The binder covered a surface of the Rhizobium DprA winged helix domain-containing protein made up of two helices, a short strand and the adjoining loops, with hydrophobic side chains lying among polar and acidic ones. It was an 82-residue minibinder that presented its second helix to this surface, with its first helix alongside. All structures and binding effects described here were computed, and would need experiments to confirm them.

Target sequence: MNRYDQTKVALLKLLPEPEGTLDLYAIGEPLVAQGFSQDEITNVLLSLEAQKVIELLPGNCLRVTKRLPEG

Starting binder sequence: NKKVFEALRQFVIYFFIQYQKYKEAKKNGDKEKKELFKLMMRINLKQHEKYLKKVDEGDEGFEEFKELFELMKKLKEEAKNQ

Computed backbone of the complex, before any changes:
Amino acid sequence: MNRYDQTKVALLKLLPEPEGTLDLYAIGEPLVAQGFSQDEITNVLLSLEAQKVIELLPGNCLRVTKRLPEG
Amino acid sequence: NKKVFEALRQFVIYFFIQYQKYKEAKKNGDKEKKELFKLMMRINLKQHEKYLKKVDEGDEGFEEFKELFELMKKLKEEAKNQ
Repeated sequence: MNRYDQTKVALLKLLPEPEGTLDLYAIGEPLVAQGFSQDEITNVLLSLEAQKVIELLPGNCLRVTKRLPEG
Repeated sequence: NKKVFEALRQFVIYFFIQYQKYKEAKKNGDKEKKELFKLMMRINLKQHEKYLKKVDEGDEGFEEFKELFELMKKLKEEAKNQ
């Protein structure tokens, strides 16, 4: 499993149910502590937004818009 | 376009909050917090850029938010490998 997929799997476990919101620190803190870089985390977040899985909101937070099969 | 301007304002505010925290983490040698705050800076900058494209059609305030975007981009690049 490549590094992008490893980051994505770890990140999806942190997301609330659809329509839930989450402060980005709740994503960033555990992933950085696990050794993921800001580049790796950013790439996953931007990709999930492009796929309409999340919406990155003003106020340093996100909202989950749909559930992926494995997340 | 008041919602877009409010969003832009928030991305600027949160970018600079993270920038100040990044500087403190760098001074303290806190590698994890440096990485965390650089992540937050980058996300707010990317969102600012995305929203700025929605208002480049002559709206008042565009020039100010464009200047802020260029400043944030400069600061993010200076922090990139720090």

Each trial was made on the best design so far and compared with it. Edits always refer to binder residues.

Trial 1 made the edit Y14D in helix 1, where the tyrosine lay against the target's loop residues G59 and N60. Predicted affinity was essentially unchanged, and the edit was not kept. The aspartate reached only target N60, and binder Q18 moved its hydrogen bond from target Y25 to N60, among other shifts. The aromatic ring appeared dispensable.

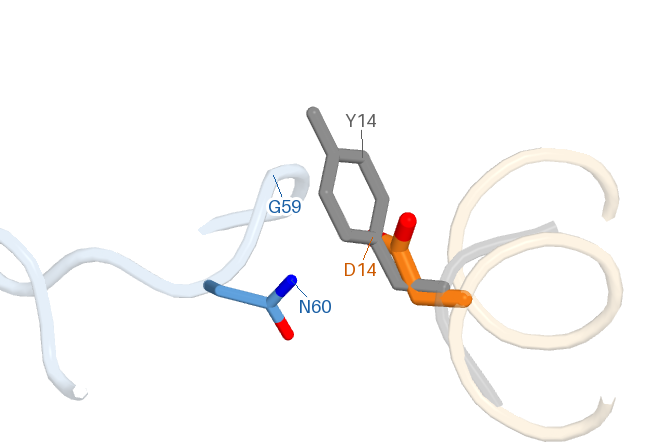
Y14D beside target G59 and N60, with the old side chain in gray, the new one in orange and target residues in blue. Throughout, dashed lines are the polar contacts of just the one model drawn; only those that persist from model to model count as bonds in the text.

Trial 2 tried E32Q in helix 2, at a glutamate resting on target V32. Predicted affinity stayed level, so E32 remained. Glutamine made the same contact, suggesting that the charge mattered little.

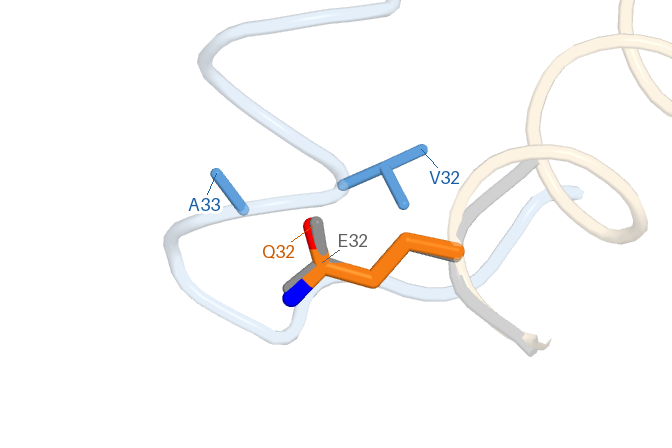
E32Q with target V32 and A33.

Trial 3 combined Q10D, F11I and Q47K. Binder Q10 touched target P58, and F11 touched L57 and P58. Binder Q47 lay on target L56 and hydrogen-bonded to its backbone and to E49. Predicted affinity was far lower, and the set was discarded. D10 only grazed the proline, I11 lost target L57, and K47 bonded to the backbone of L57 in place of the earlier partners. A looser fit along the strand was a plausible cause, though no single edit could be blamed.

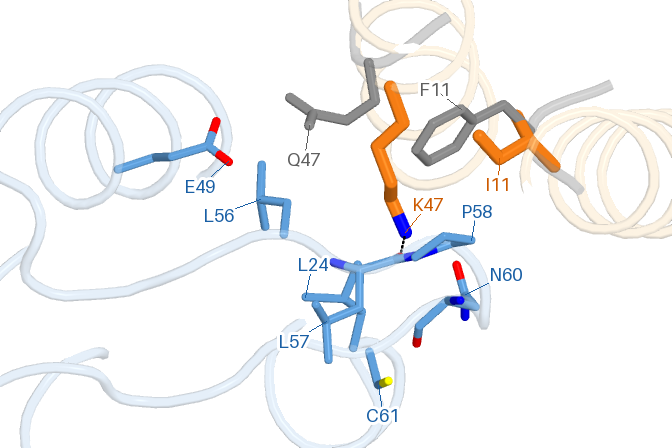
Q47K and F11I near target E49, L56, L57 and P58.

Trial 4 introduced F16L at a helix 1 position with no lasting target contact. There was no appreciable change in predicted affinity, and F16 stayed. Leucine also remained off the interface, which probably explained the tolerance.

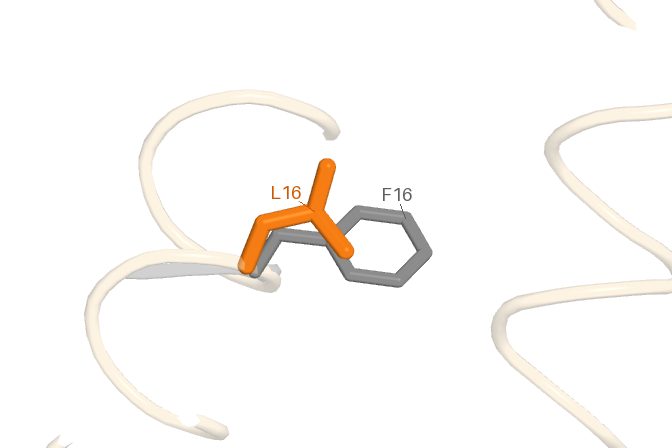
F16L, with no target residue near enough to be drawn.

In trial 5, E35Y replaced a helix 2 glutamate that nestled against target V32, S37 and Q38 and hydrogen-bonded to the backbone of Q38. Predicted affinity decreased, so the glutamate was retained. Tyrosine merely brushed target V32 and Q38, and the backbone bond was gone. A carboxylate is well suited to accepting a hydrogen bond from an exposed backbone NH near the start of a helix, a role the ring probably could not fill.

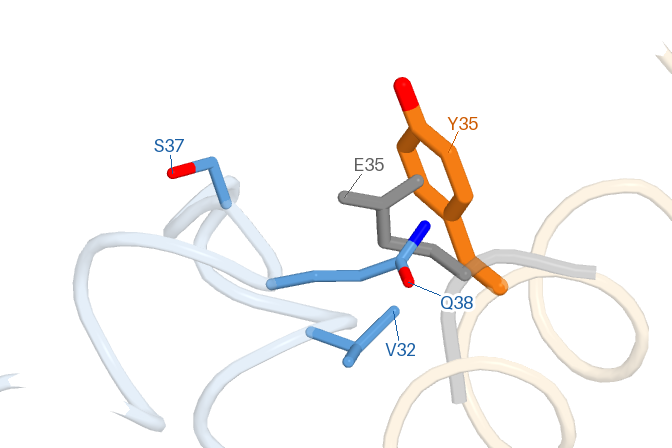
E35Y with target V32, S37 and Q38.

Trial 6 brought together Q10R, E35L and L36I. Binder Q10 sat on target P58, E35 held the backbone of Q38, and L36 lay across Y25, G28 and E29. The result was a large decrease in predicted affinity, and none of the edits was kept. R10 and I36 preserved the old contacts, with I36 adding target V32, but L35 touched only V32. Losing the backbone bond again may have contributed, although the other edits could have shared the cost.

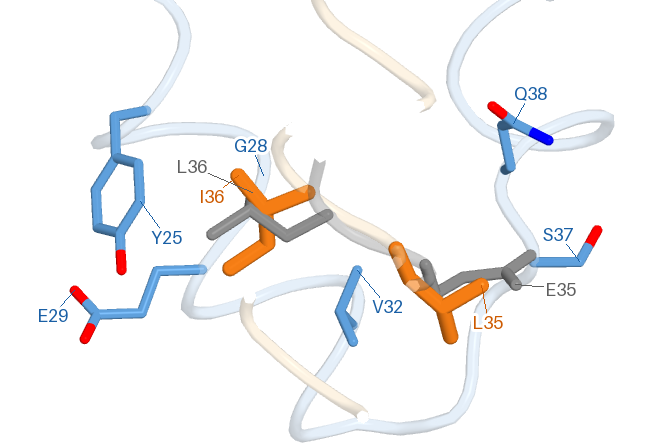
L36I and E35L against target Y25, G28, E29, V32, S37 and Q38.

Trial 7 tested R42N in helix 2. The arginine formed a salt bridge with target D39, hydrogen-bonded to Q38 and leaned on T42. Predicted affinity increased, and this became the best design so far. Asparagine gave up the salt bridge but hydrogen-bonded to both target Q38 and T42. A short amide may have suited these nearby polar groups better than a long, flexible arginine, whose exposed salt bridge was perhaps worth little.

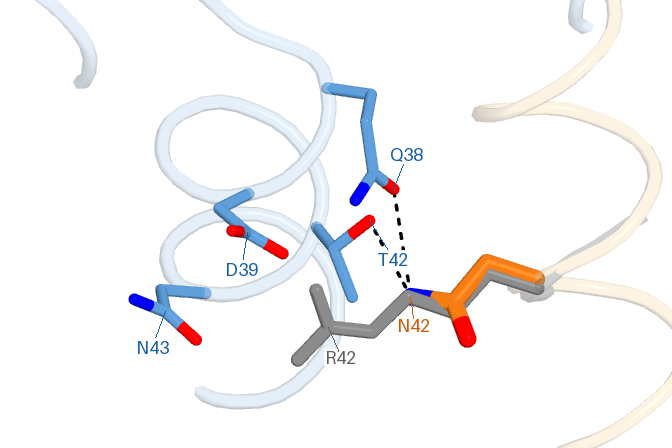
R42N among target Q38, D39, T42 and N43.

Trial 8 made E32Y, E35N and L39M along helix 2. Binder E32 touched target V32, E35 bonded to the Q38 backbone, and L39 fitted against Q38, I41 and T42. Predicted affinity was lower, and the edits were dropped. Y32 still met the valine, but N35 made only glancing contact, and both M39 and binder N42 lost their hold on target T42. Disturbance at either 35 or 39 could have accounted for the decrease.

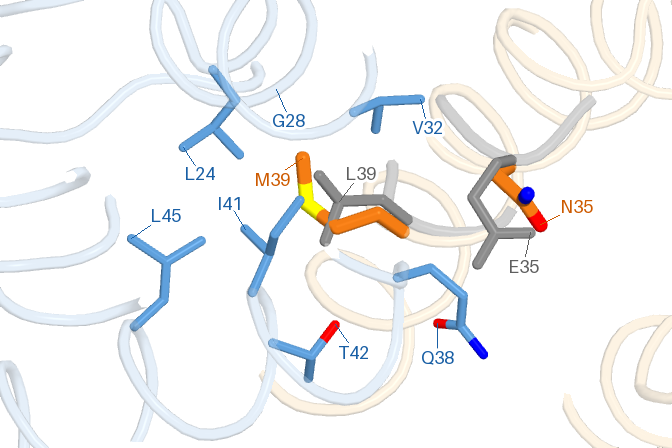
L39M and E35N near target V32, Q38, I41 and T42.

Trial 9 paired Y14D with K38L and M40I. Binder Y14 lay on target G59 and N60, K38 scarcely reached Q38, and M40 rested on L24 and Y25. Predicted affinity was higher, and all three edits joined R42N in the best design so far. D14 touched target N60, L38 settled against Q38, and I40 added N60 to the methionine's contacts. Binder K80 in helix 3 also gained a salt bridge with target D39. Since Y14D had been neutral alone, closer packing in helix 2 was a reasonable explanation, but neither edit there was tested separately.

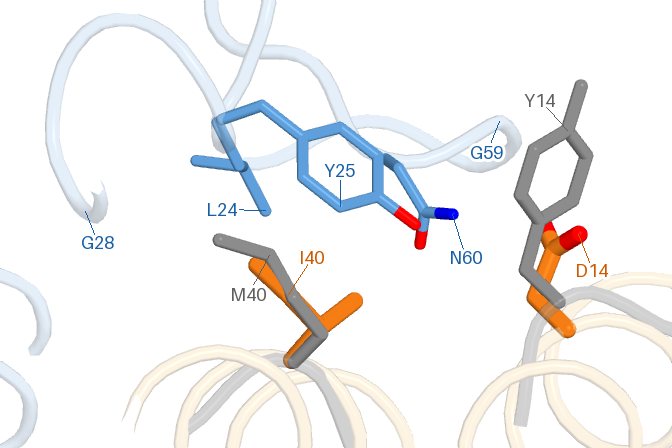
M40I and Y14D with target L24, Y25, G59 and N60.

Trial 10 comprised V4L, F37H and E63K. Binder F37 touched target Y25, while V4 and E63 had no steady partner on the target. Predicted affinity barely moved, and the set was not adopted. Histidine kept the contact with the tyrosine and the other two positions stayed clear of the target, consistent with the small effect.

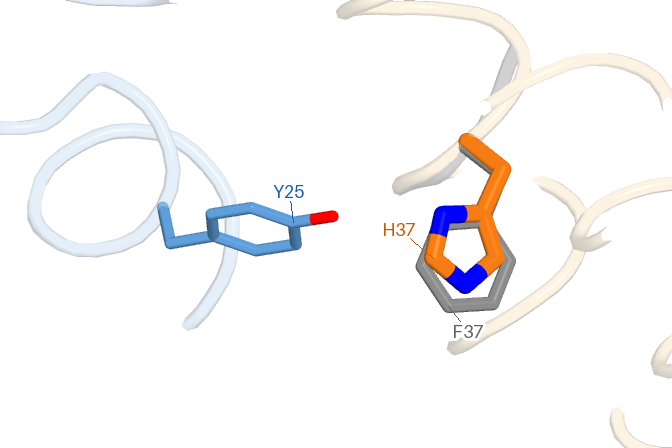
F37H beside target Y25.

With D14N, trial 11 removed the charge from the aspartate touching target N60. Predicted affinity was about the same, so D14 stayed. Asparagine made the same contact. With tyrosine, aspartate and asparagine all tolerated, this position seemed undemanding.

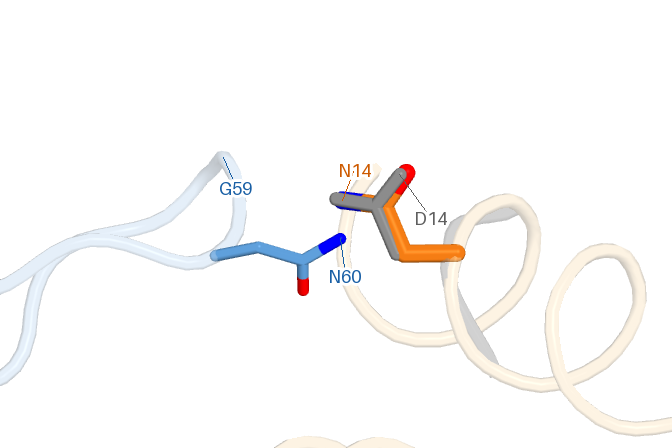
D14N next to target G59 and N60.

Trial 12 applied F11Y, L38Q and K76Q. Binder F11 now touched only target P58, L38 lay against Q38, and K76 in helix 3 just skimmed that same target residue. The edits left predicted affinity much as it was and were set aside. Y11 reached target L57 as well as P58, and both new glutamines kept the contacts of the residues they replaced. Binder position 38 apparently did not need to be hydrophobic.

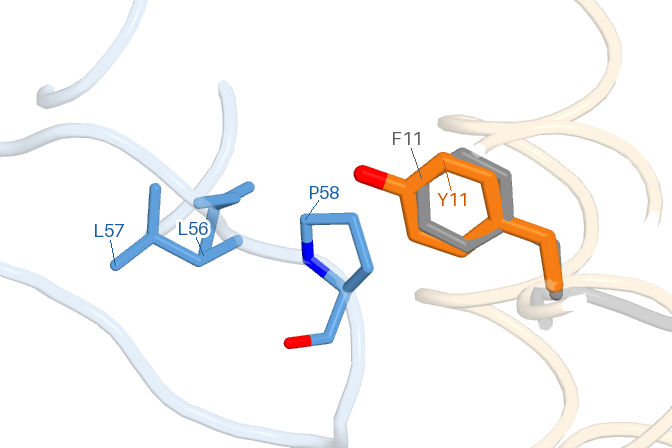
F11Y along target L56, L57 and P58.

Trial 13 made E35F, L36I and L39V. Binder E35 bonded to the target's Q38 backbone, L36 covered Y25, G28 and E29, and L39 met Q38, I41 and T42. Predicted affinity decreased sharply, and the edits were rejected. F35 retained only target V32, the shorter V39 fell away from T42, and I36 again added V32. The missing backbone bond and reduced packing were likely factors, and two more β-branched residues may also have strained the helix.

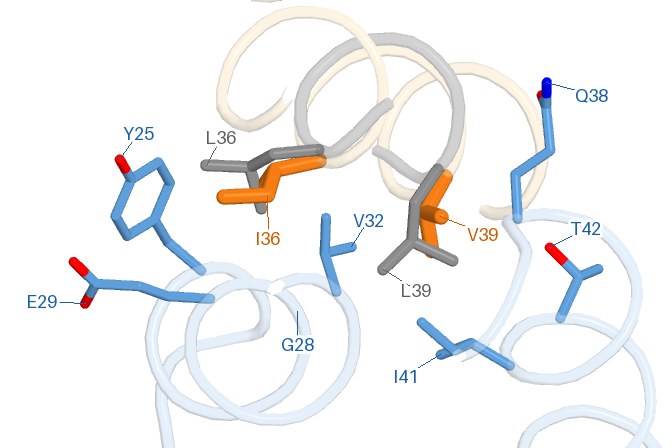
L36I and L39V facing target Y25, G28, E29, V32, Q38, I41 and T42.

Trial 14 consisted of E35A, I40L and K80R. Binder E35 held the target's Q38 backbone, I40 touched L24, Y25 and N60, and K80 paired with D39. This design had a much lower predicted affinity and went no further. R80 preserved the salt bridge, but A35 touched only target V32, L40 lost N60, and binder I43 lost target L24. Small and large replacements for E35 had now both appeared in poorer designs, pointing to its hydrogen bond more than its size, though the other edits may have contributed.

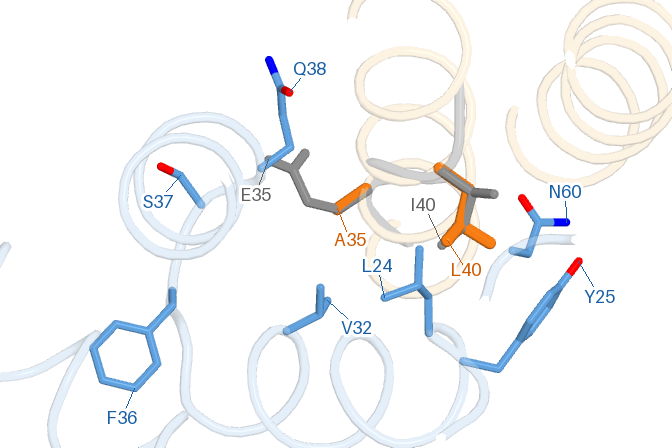
E35A and I40L with target L24, Y25, V32, S37, Q38 and N60.

In trial 15, E32N shortened a glutamate that by then touched target V32 and A33. Predicted affinity held steady, and E32 was left in place. Asparagine reached only the valine. As with glutamine earlier, this peripheral position seemed not to need a charge.

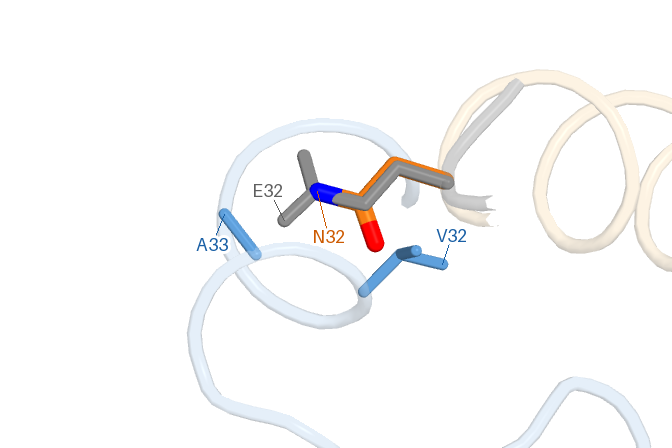
E32N by target V32 and A33.

Trial 16 made the single edit L39Q, at the leucine lying against target Q38, I41 and T42. Predicted affinity decreased, so the leucine stayed. Glutamine lost target T42, as methionine and valine had, and binder I40 slipped off target Y25. Leucine's branched, nonpolar tip probably filled this site in a way the others could not.

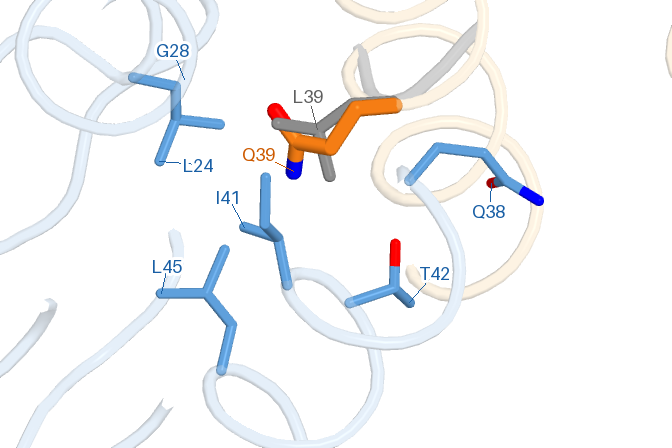
L39Q with target Q38, I41, T42 and L45.

Trial 17 joined L36F, L39H and K76N. Binder L36 lay over target Y25, G28 and E29, L39 met Q38, I41 and T42, and K76 hardly reached Q38. Predicted affinity was far lower, and the edits were abandoned. The binder could not be placed reliably on the target, so no new contacts could be assigned. Two rigid rings may have crowded the interface, but that remained a guess.

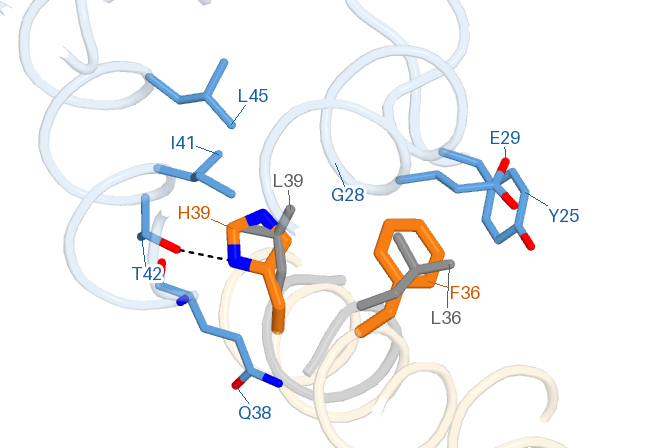
L39H and L36F near target Y25, G28, E29, Q38, I41 and T42.

Trial 18 used F37L to remove the ring that touched target Y25. No real difference in predicted affinity followed, and F37 was kept. Leucine made only faint contact with the tyrosine. Together with the histidine result, this suggested that the ring contact contributed little.

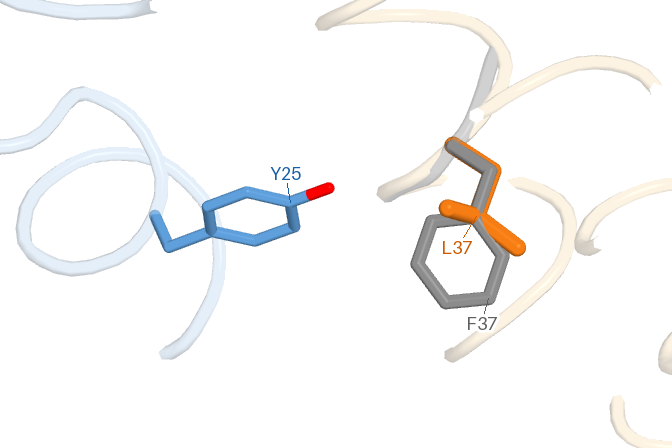
F37L next to target Y25.

Trial 19 made Q18T in helix 1, where the glutamine hydrogen-bonded to target Y25. Predicted affinity remained similar, and the edit was not carried forward. Threonine lost the bond and scarcely touched the tyrosine, while binder I40 lost target N60. Neither interaction appeared essential.

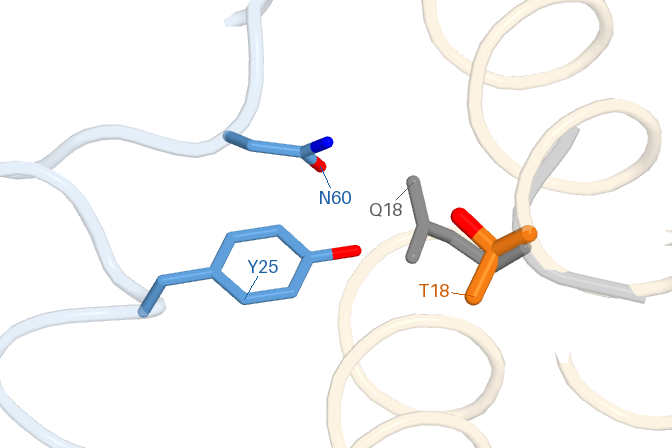
Q18T with target Y25 and N60.

The best design overall was the one from trial 9, carrying Y14D, K38L, M40I and R42N. Its predicted affinity was higher than that of the starting design, and its interface was modelled with confidence.

Final binder sequence: NKKVFEALRQFVIDFFIQYQKYKEAKKNGDKEKKELFLLIMNINLKQHEKYLKKVDEGDEGFEEFKELFELMKKLKEEAKNQ

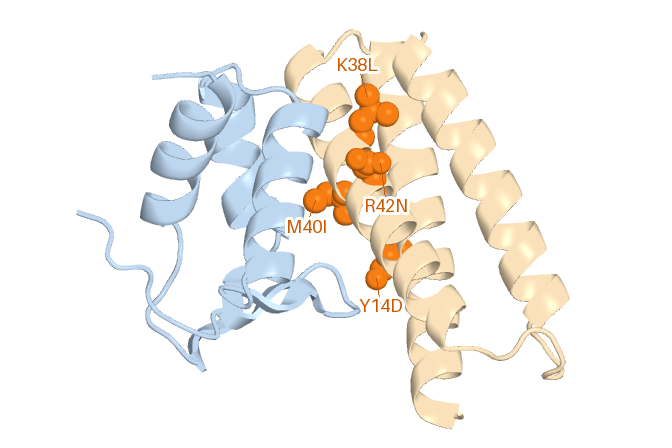
The final complex, with the target in pale blue, the binder in pale orange and side chains that differ from the start as orange spheres.

The predictions favored a binder whose second helix laid aliphatic side chains across the target: L36 over target Y25 and G28, L39 against I41 and T42, I40 on L24 and Y25, and I43 among L24, T42, L45 and L56. Of these, only L39 was tested alone, and I43 was never varied. Beside this patch, they favored a glutamate at binder position 35 to bond with the target's Q38 backbone, and a short amide at 42 to bond with target T42. Binder Q47 against the target strand was also retained, although its only replacement came with other edits.

Binder positions 14, 18, 32 and 37 tolerated substitution with little predicted effect. The changes to avoid were replacing E35 or L39, since every design that did so had lower predicted affinity. Replacing L36 also accompanied large predicted decreases, but always alongside an edit at one of those two positions.